# Design review of a minibinder against an Rrf2 family regulator

The target was an Rrf2 family transcriptional regulator from Bacillota.

Target sequence: MAYSTALSQGISILLYVHSYTEKNCHNYLSTKVISEQLNIPVPTTVKVIRNLNNAKLTMAKEGAKGGILLAQPLSEITMLDVFLAVEPGKDLFKIHTDVKLQGQDVDDVKQKVIHHLEGAEIAMQNYLKEIRLTDLFHEEKKG

Starting binder sequence: PIPPLDEGIALPRYVMERLREVYAKPGPPSERDRYYLRTFWNMNRDEVDRHPELKAALERALQ

All structures and changes in binding were predicted by computation, and none was checked by measurement.

## The second helix, from the target's Glu76 to its strands

The first trial put leucine in place of Tyr14 and proline in place of Tyr35. Tyr14, in the binder's first helix, had grazed target Asn53, while Tyr35, in the second, had rested against target Ala71, Gln72 and Pro73. The pair was predicted to be detrimental to binding relative to the starting design, which remained the reference, meaning the best design so far. The variant could not be placed reliably on the target. Proline may have distorted the helix as well as removing an aromatic contact, but its effect was not isolated.

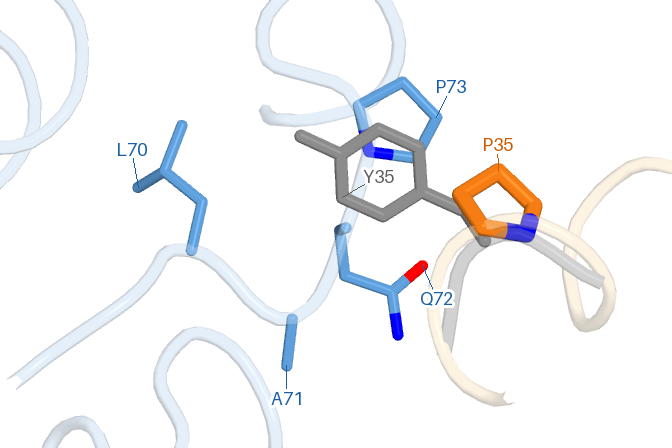
Proline in place of Tyr35, laid onto the reference pose, with the old side chain gray, the new one orange and target Ala71, Gln72 and Pro73 blue. Throughout, dashed lines are the polar contacts of just the one model drawn; a bond that most other predictions lack is treated as absent in the text.

Next came alanine in place of Met43, a second-helix residue that had contacted target Tyr28, Met59, Ala60, Lys61 and Leu69 and made a backbone hydrogen bond to Lys61. The alanine variant was expected to bind less strongly. No dependable complex emerged, and a methyl group was presumably too small to cover this largely strand-built patch.

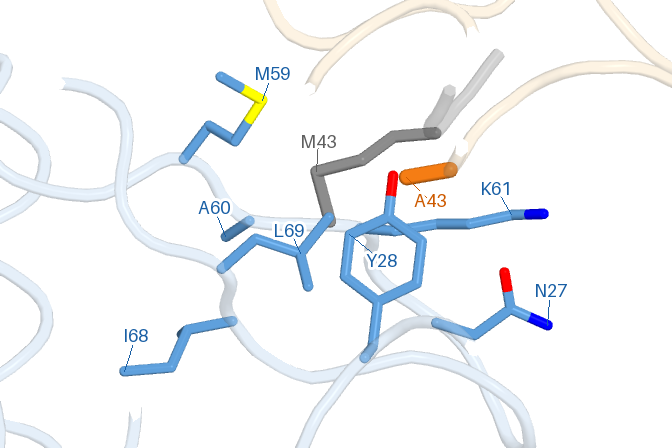
Alanine in place of Met43, near target Tyr28, Met59, Lys61 and Leu69.

The third trial put tyrosine in place of Arg32, earlier in the same helix. The arginine had lain along target Gln72 and Glu76, hydrogen bonding to the former and to the backbone of the latter. The replacement left the predicted hold on the target looser. The binding geometry became uncertain, perhaps because a stiff, neutral ring suited the acidic neighbourhood less than a flexible, positive side chain.

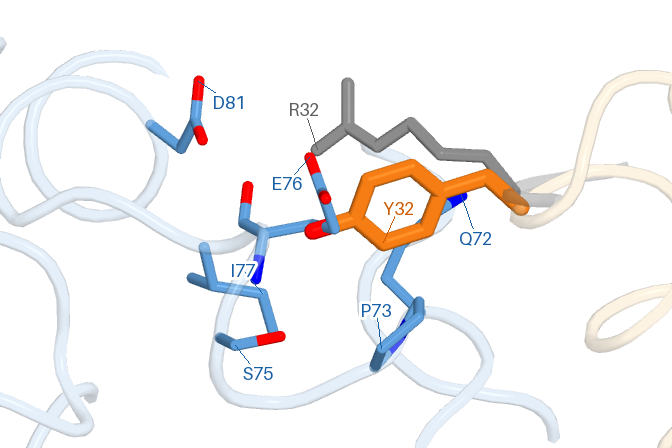
Tyrosine in place of Arg32, overlaid on the reference pose beside target Gln72 and Glu76.

Glycine in place of Met43 removed the side chain that had reached across target Tyr28, Met59 and Leu69. The modelled complex appeared less stable than the reference. Its arrangement was unresolved, but glycine offered nothing for packing and may also have loosened the helix.

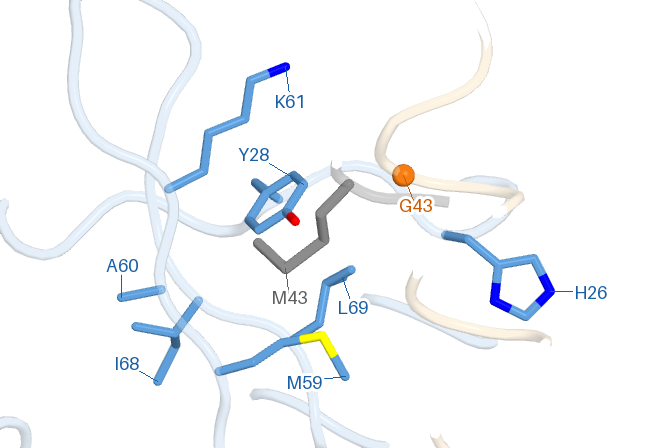
Glycine in place of Met43, with target Tyr28, Met59, Lys61 and Leu69.

Asparagine in place of Met43 presented an amide to the same patch. Carrying it, the binder was predicted to bind worse than the reference. No trustworthy contacts could be read, though a shorter, polar side chain was plausibly a poor substitute for methionine against nonpolar neighbours.

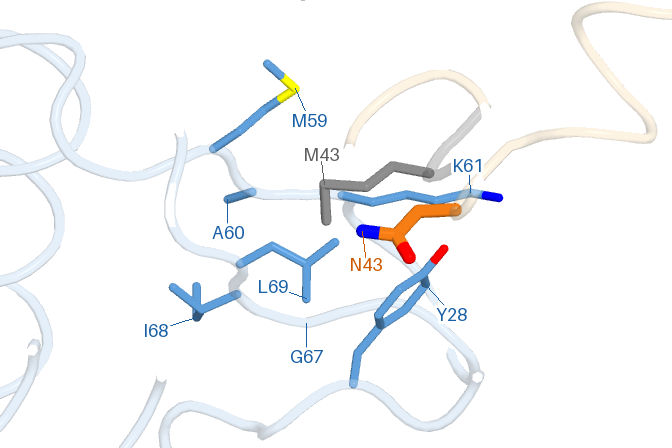
Asparagine in place of Met43, superimposed on the reference pose near target Tyr28, Met59 and Leu69.

Methionine in place of Arg32 kept a long, flexible side chain where arginine had met target Gln72 and Glu76. It was computed to be detrimental to binding relative to the reference. The binder found no well-defined position, and together with the tyrosine result this suggested that the site needed charge or hydrogen bonding as well as reach.

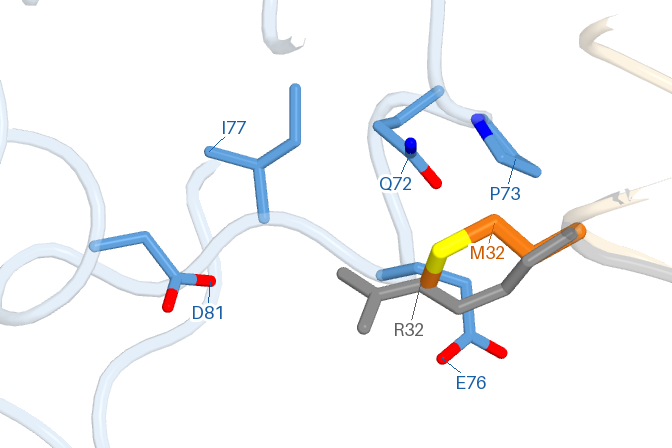
Methionine in place of Arg32, laid onto the reference pose beside target Gln72 and Glu76.

## Beside the target's Met59 and Lys61

The seventh trial put tryptophan in place of Asn44, a second-helix residue with no consistent target contact. This variant was predicted to bind far more strongly, and it became the reference. The tryptophan lay against target Met59 and Lys61, and binder Asn42 gained a hydrogen bond to target Tyr28. The broad indole ring likely extended the patch covered by binder Met43, burying more of the target's methionine and the hydrocarbon stem of its lysine.

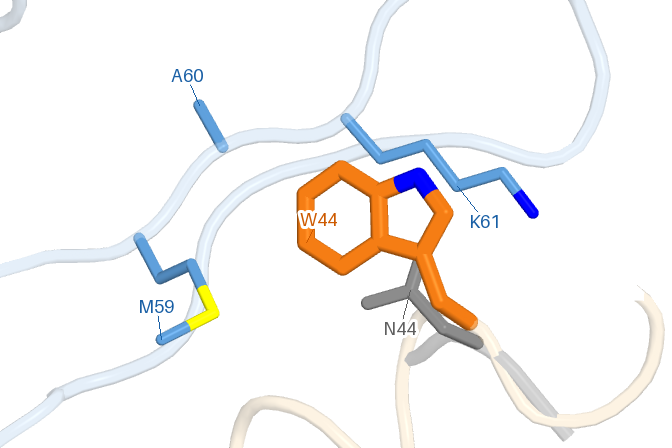
Tryptophan in place of Asn44, with target Met59, Ala60 and Lys61.

## The target's Ala71 loop and its surroundings

With Trp44 carried forward, the next trial combined asparagine in place of Glu17 with methionine in place of Arg32. Glu17, in the first helix, had made no lasting contact, whereas Arg32 had touched target Gln72 and formed a salt bridge with Glu76. The pair left the predicted hold far looser. No reliable bound structure resulted. Losing the positive charge was a plausible cause, given the earlier methionine trial, although position 17 may have contributed.

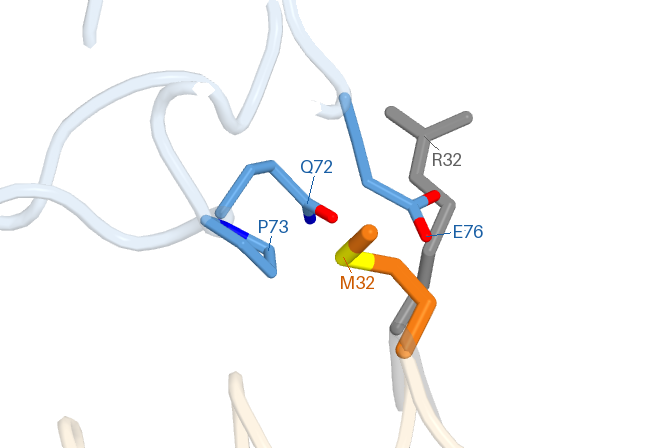
Methionine in place of Arg32, overlaid on the reference pose with target Gln72, Pro73 and Glu76.

Phenylalanine in place of Val15 was then paired with arginine in place of Tyr35. The first-helix valine had only brushed target Met59, and the tyrosine had covered the target loop from Ala71 to Pro73. The computed complex appeared far less stable than the reference. Its geometry was too uncertain to show whether crowding at position 15, loss of the ring at position 35 or both were responsible.

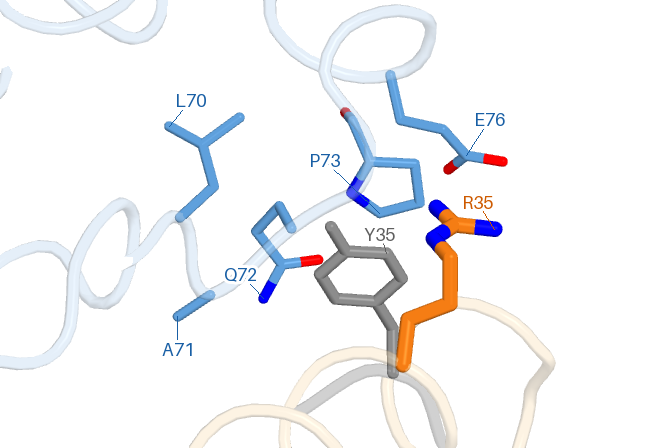
Arginine in place of Tyr35, superimposed on the reference pose near target Ala71, Gln72 and Pro73.

The tenth trial put isoleucine in place of Tyr36, which had leaned from the second helix onto target Lys56, Met59 and Ala71. This binder was expected to bind worse than the reference. Isoleucine only skimmed Met59 and Ala71, binder Phe40 lost its contact with target Met59, and binder Asn42 lost a hydrogen bond to target Tyr28. Meanwhile, binder Arg18 gained hydrogen bonds to the backbones of target Asn53 and Thr58, and binder Glu21 formed a salt bridge with target Lys56. These polar gains apparently did not repay the packing lost with the longer aromatic side chain.

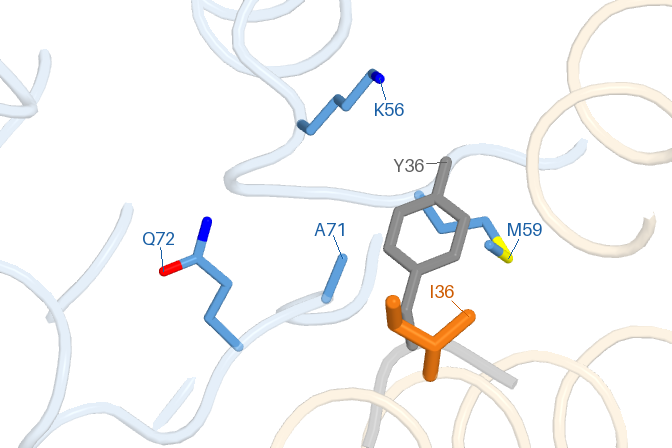
Isoleucine in place of Tyr36, beside target Lys56, Met59 and Ala71.

Leucine in place of Tyr35 and glutamate in place of Tyr36 changed both binder rings, one facing the target's Ala71 to Pro73 loop and the other its Lys56, Met59 and Ala71 patch. The combination was predicted to be very detrimental to binding. No convincing placement was found. Reduced coverage and a charge near nonpolar target residues were both possible reasons, and the trial could not separate them.

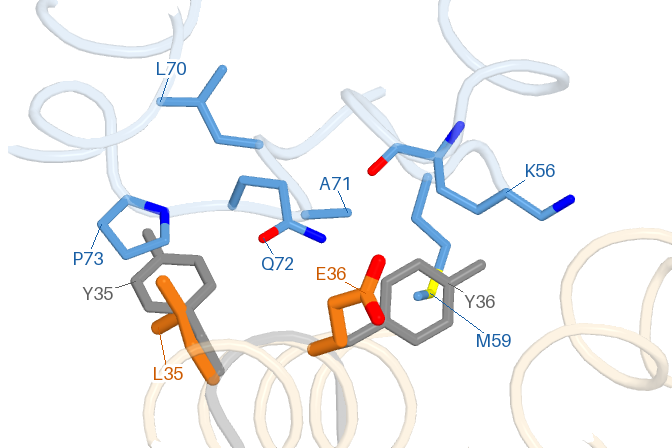
Leucine in place of Tyr35 and glutamate in place of Tyr36, laid onto the reference pose near target Lys56, Met59, Ala71 and Pro73.

Another pair put glutamine in place of Tyr35 and tyrosine in place of Thr39. One helical turn beyond Tyr35 and its loop contacts, Thr39 had nestled against target Met59, Leu69 and Ala71 and hydrogen bonded to the backbone of Leu70. The variant was expected to bind far less strongly. Its contacts could not be established. Tyrosine may have been too large for the threonine's site, but the loss of the ring at position 35 could also have mattered.

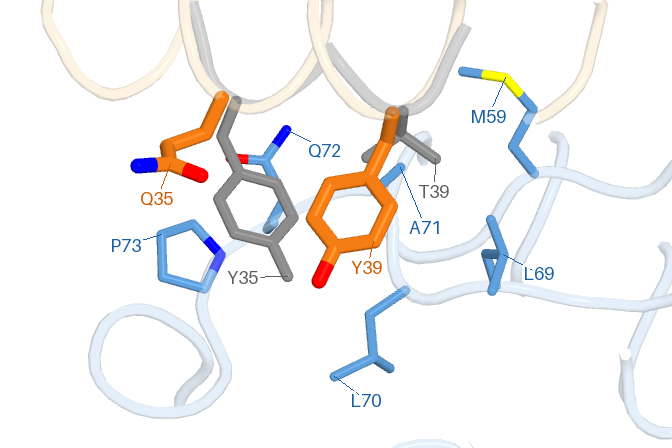
Glutamine in place of Tyr35 and tyrosine in place of Thr39, overlaid on the reference pose with target Met59, Leu69, Leu70 and Ala71.

## The flanks at the target's Glu76, Tyr28 and Lys61

The thirteenth trial combined lysine in place of Arg32 with glutamate in place of Asn42, both in the second helix. Arg32 had contacted target Gln72 and paired with Glu76, while Asn42 had hydrogen bonded to target Tyr28. The replacements left the predicted hold tighter, and both entered the reference. Lys32 touched Gln72 without the salt bridge, and Glu42 rested on Tyr28 without the hydrogen bonds. These contacts did not explain the gain, and neither replacement could be credited alone. Unlike tyrosine and methionine, however, lysine preserved the positive charge at position 32.

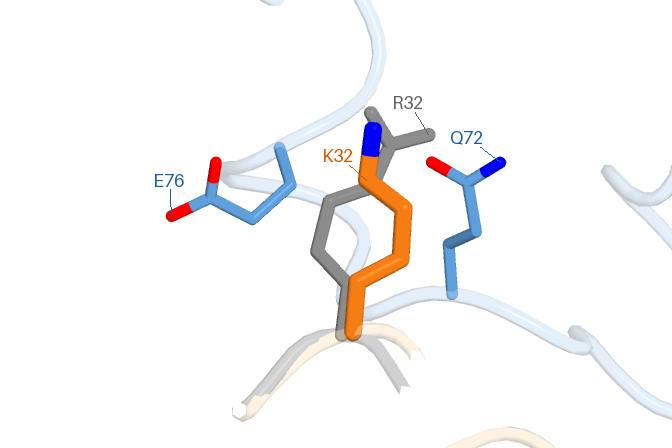
Lysine in place of Arg32, beside target Gln72 and Glu76.

Asparagine in place of Trp44 restored the starting residue where the indole had covered target Met59 and Lys61. The modelled complex appeared far less stable than the reference. It had no clear bound arrangement, which supported the view that tryptophan's packing remained important alongside Lys32 and Glu42.

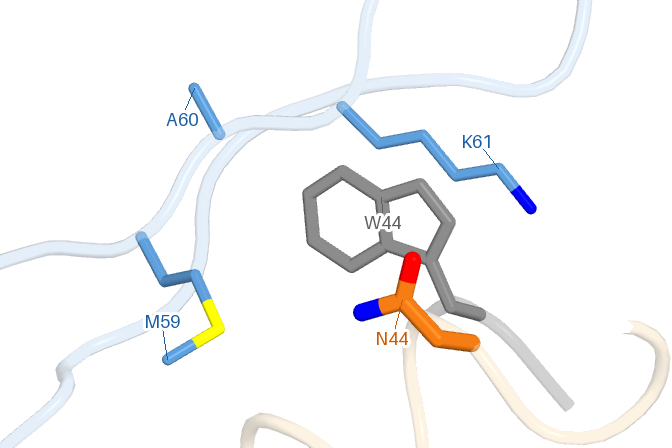
Asparagine in place of Trp44, with target Met59, Ala60 and Lys61.

Alanine in place of Met43 was then tried in this newer reference, where methionine had contacted target Met59, Ala60, Lys61 and Leu69. The binder was predicted to bind far worse. Again it could not be positioned with confidence, suggesting that the neighbouring Trp44 complemented the methionine but could not stand in for it.

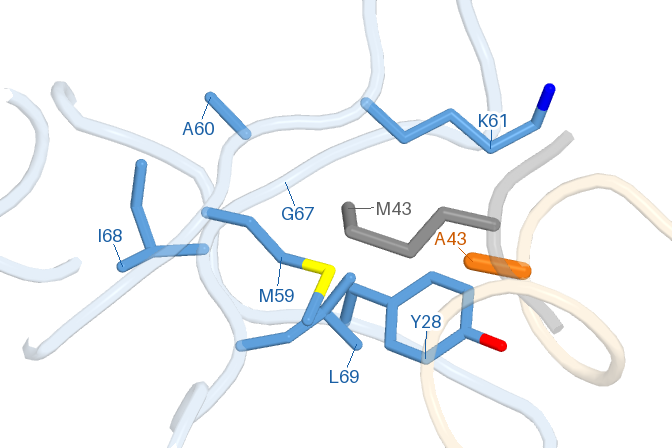
Alanine in place of Met43, near target Met59, Ala60, Lys61 and Leu69.

Glutamine in place of Glu47 neutralised a second-helix residue that had formed a salt bridge with target Lys61. The replacement was computed to be detrimental to binding relative to the reference. Glutamine kept no persistent target contact. Because the two side chains are similar in size, the missing charge was the probable cause.

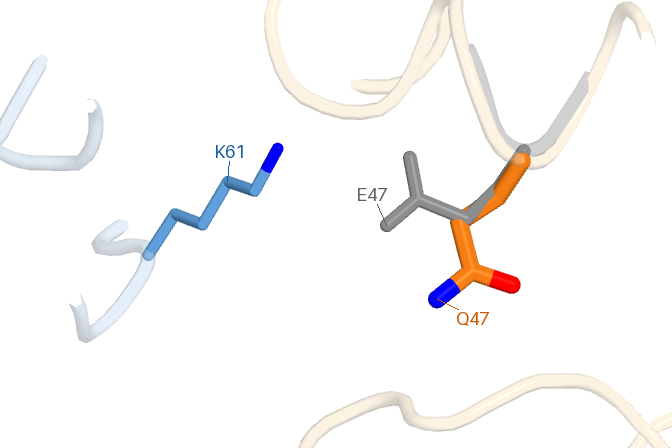
Glutamine in place of Glu47, with target Lys61.

## The first helix and the target's Lys56

Glutamine in place of Arg18 altered a first-helix residue that had lain against target Lys56. The variant was predicted to bind more strongly, and it became the reference. Gln18 kept that contact and hydrogen bonded to the backbones of target Asn53 and Asn54. Binder Glu21 gained a salt bridge with Lys56, while binder Tyr14 lost a contact with target Met59. The neutral amide plausibly relieved repulsion between two positive side chains while supplying partners for the target's backbone.

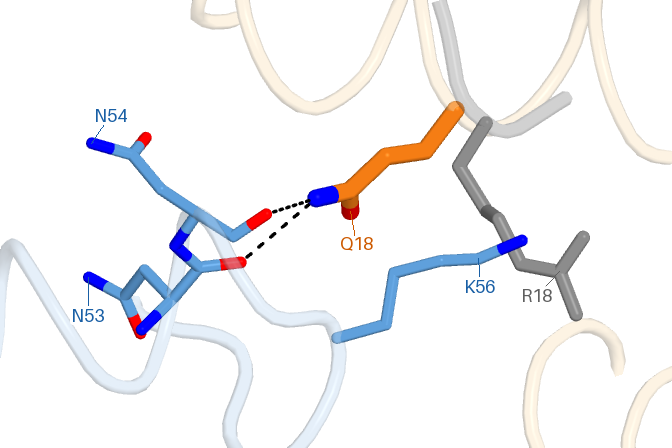
Glutamine in place of Arg18, beside target Asn53, Asn54 and Lys56.

## The whole interface

The best design overall carried Gln18, Lys32, Glu42 and Trp44. It had a confidently modelled interface and was predicted to bind far better than the starting design.

Final binder sequence: PIPPLDEGIALPRYVMEQLREVYAKPGPPSEKDRYYLRTFWEMWRDEVDRHPELKAALERALQ

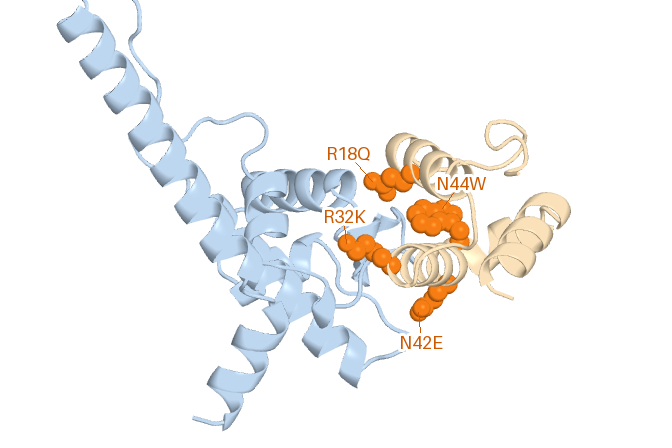
The final complex, with the target pale blue, the binder pale orange and the side chains that differ from the start as orange spheres.

The predictions favored a binder whose second helix covered the target's Met59, Lys61 and Leu69 with large hydrophobic side chains, namely methionine at position 43 and tryptophan at 44. They also favored tyrosine over isoleucine at 36. Keeping binder Tyr35 against the target loop and the small, hydrogen-bonding Thr39 beside it looked prudent, although those two were changed only in paired replacements.

Around this core, the predictions favored polar residues matched to their neighbours: a negative charge at binder position 47 for target Lys61, a neutral amide at 18 beside target Lys56, and a positive charge at 32 near target Gln72 and Glu76. Lysine at 32 and glutamate at 42 were supported only together. The choices to avoid, on these predictions, were small or short polar residues at 43, asparagine at 44, uncharged replacements at 32 or 47, and combinations that removed the tyrosine rings at 35 or 36.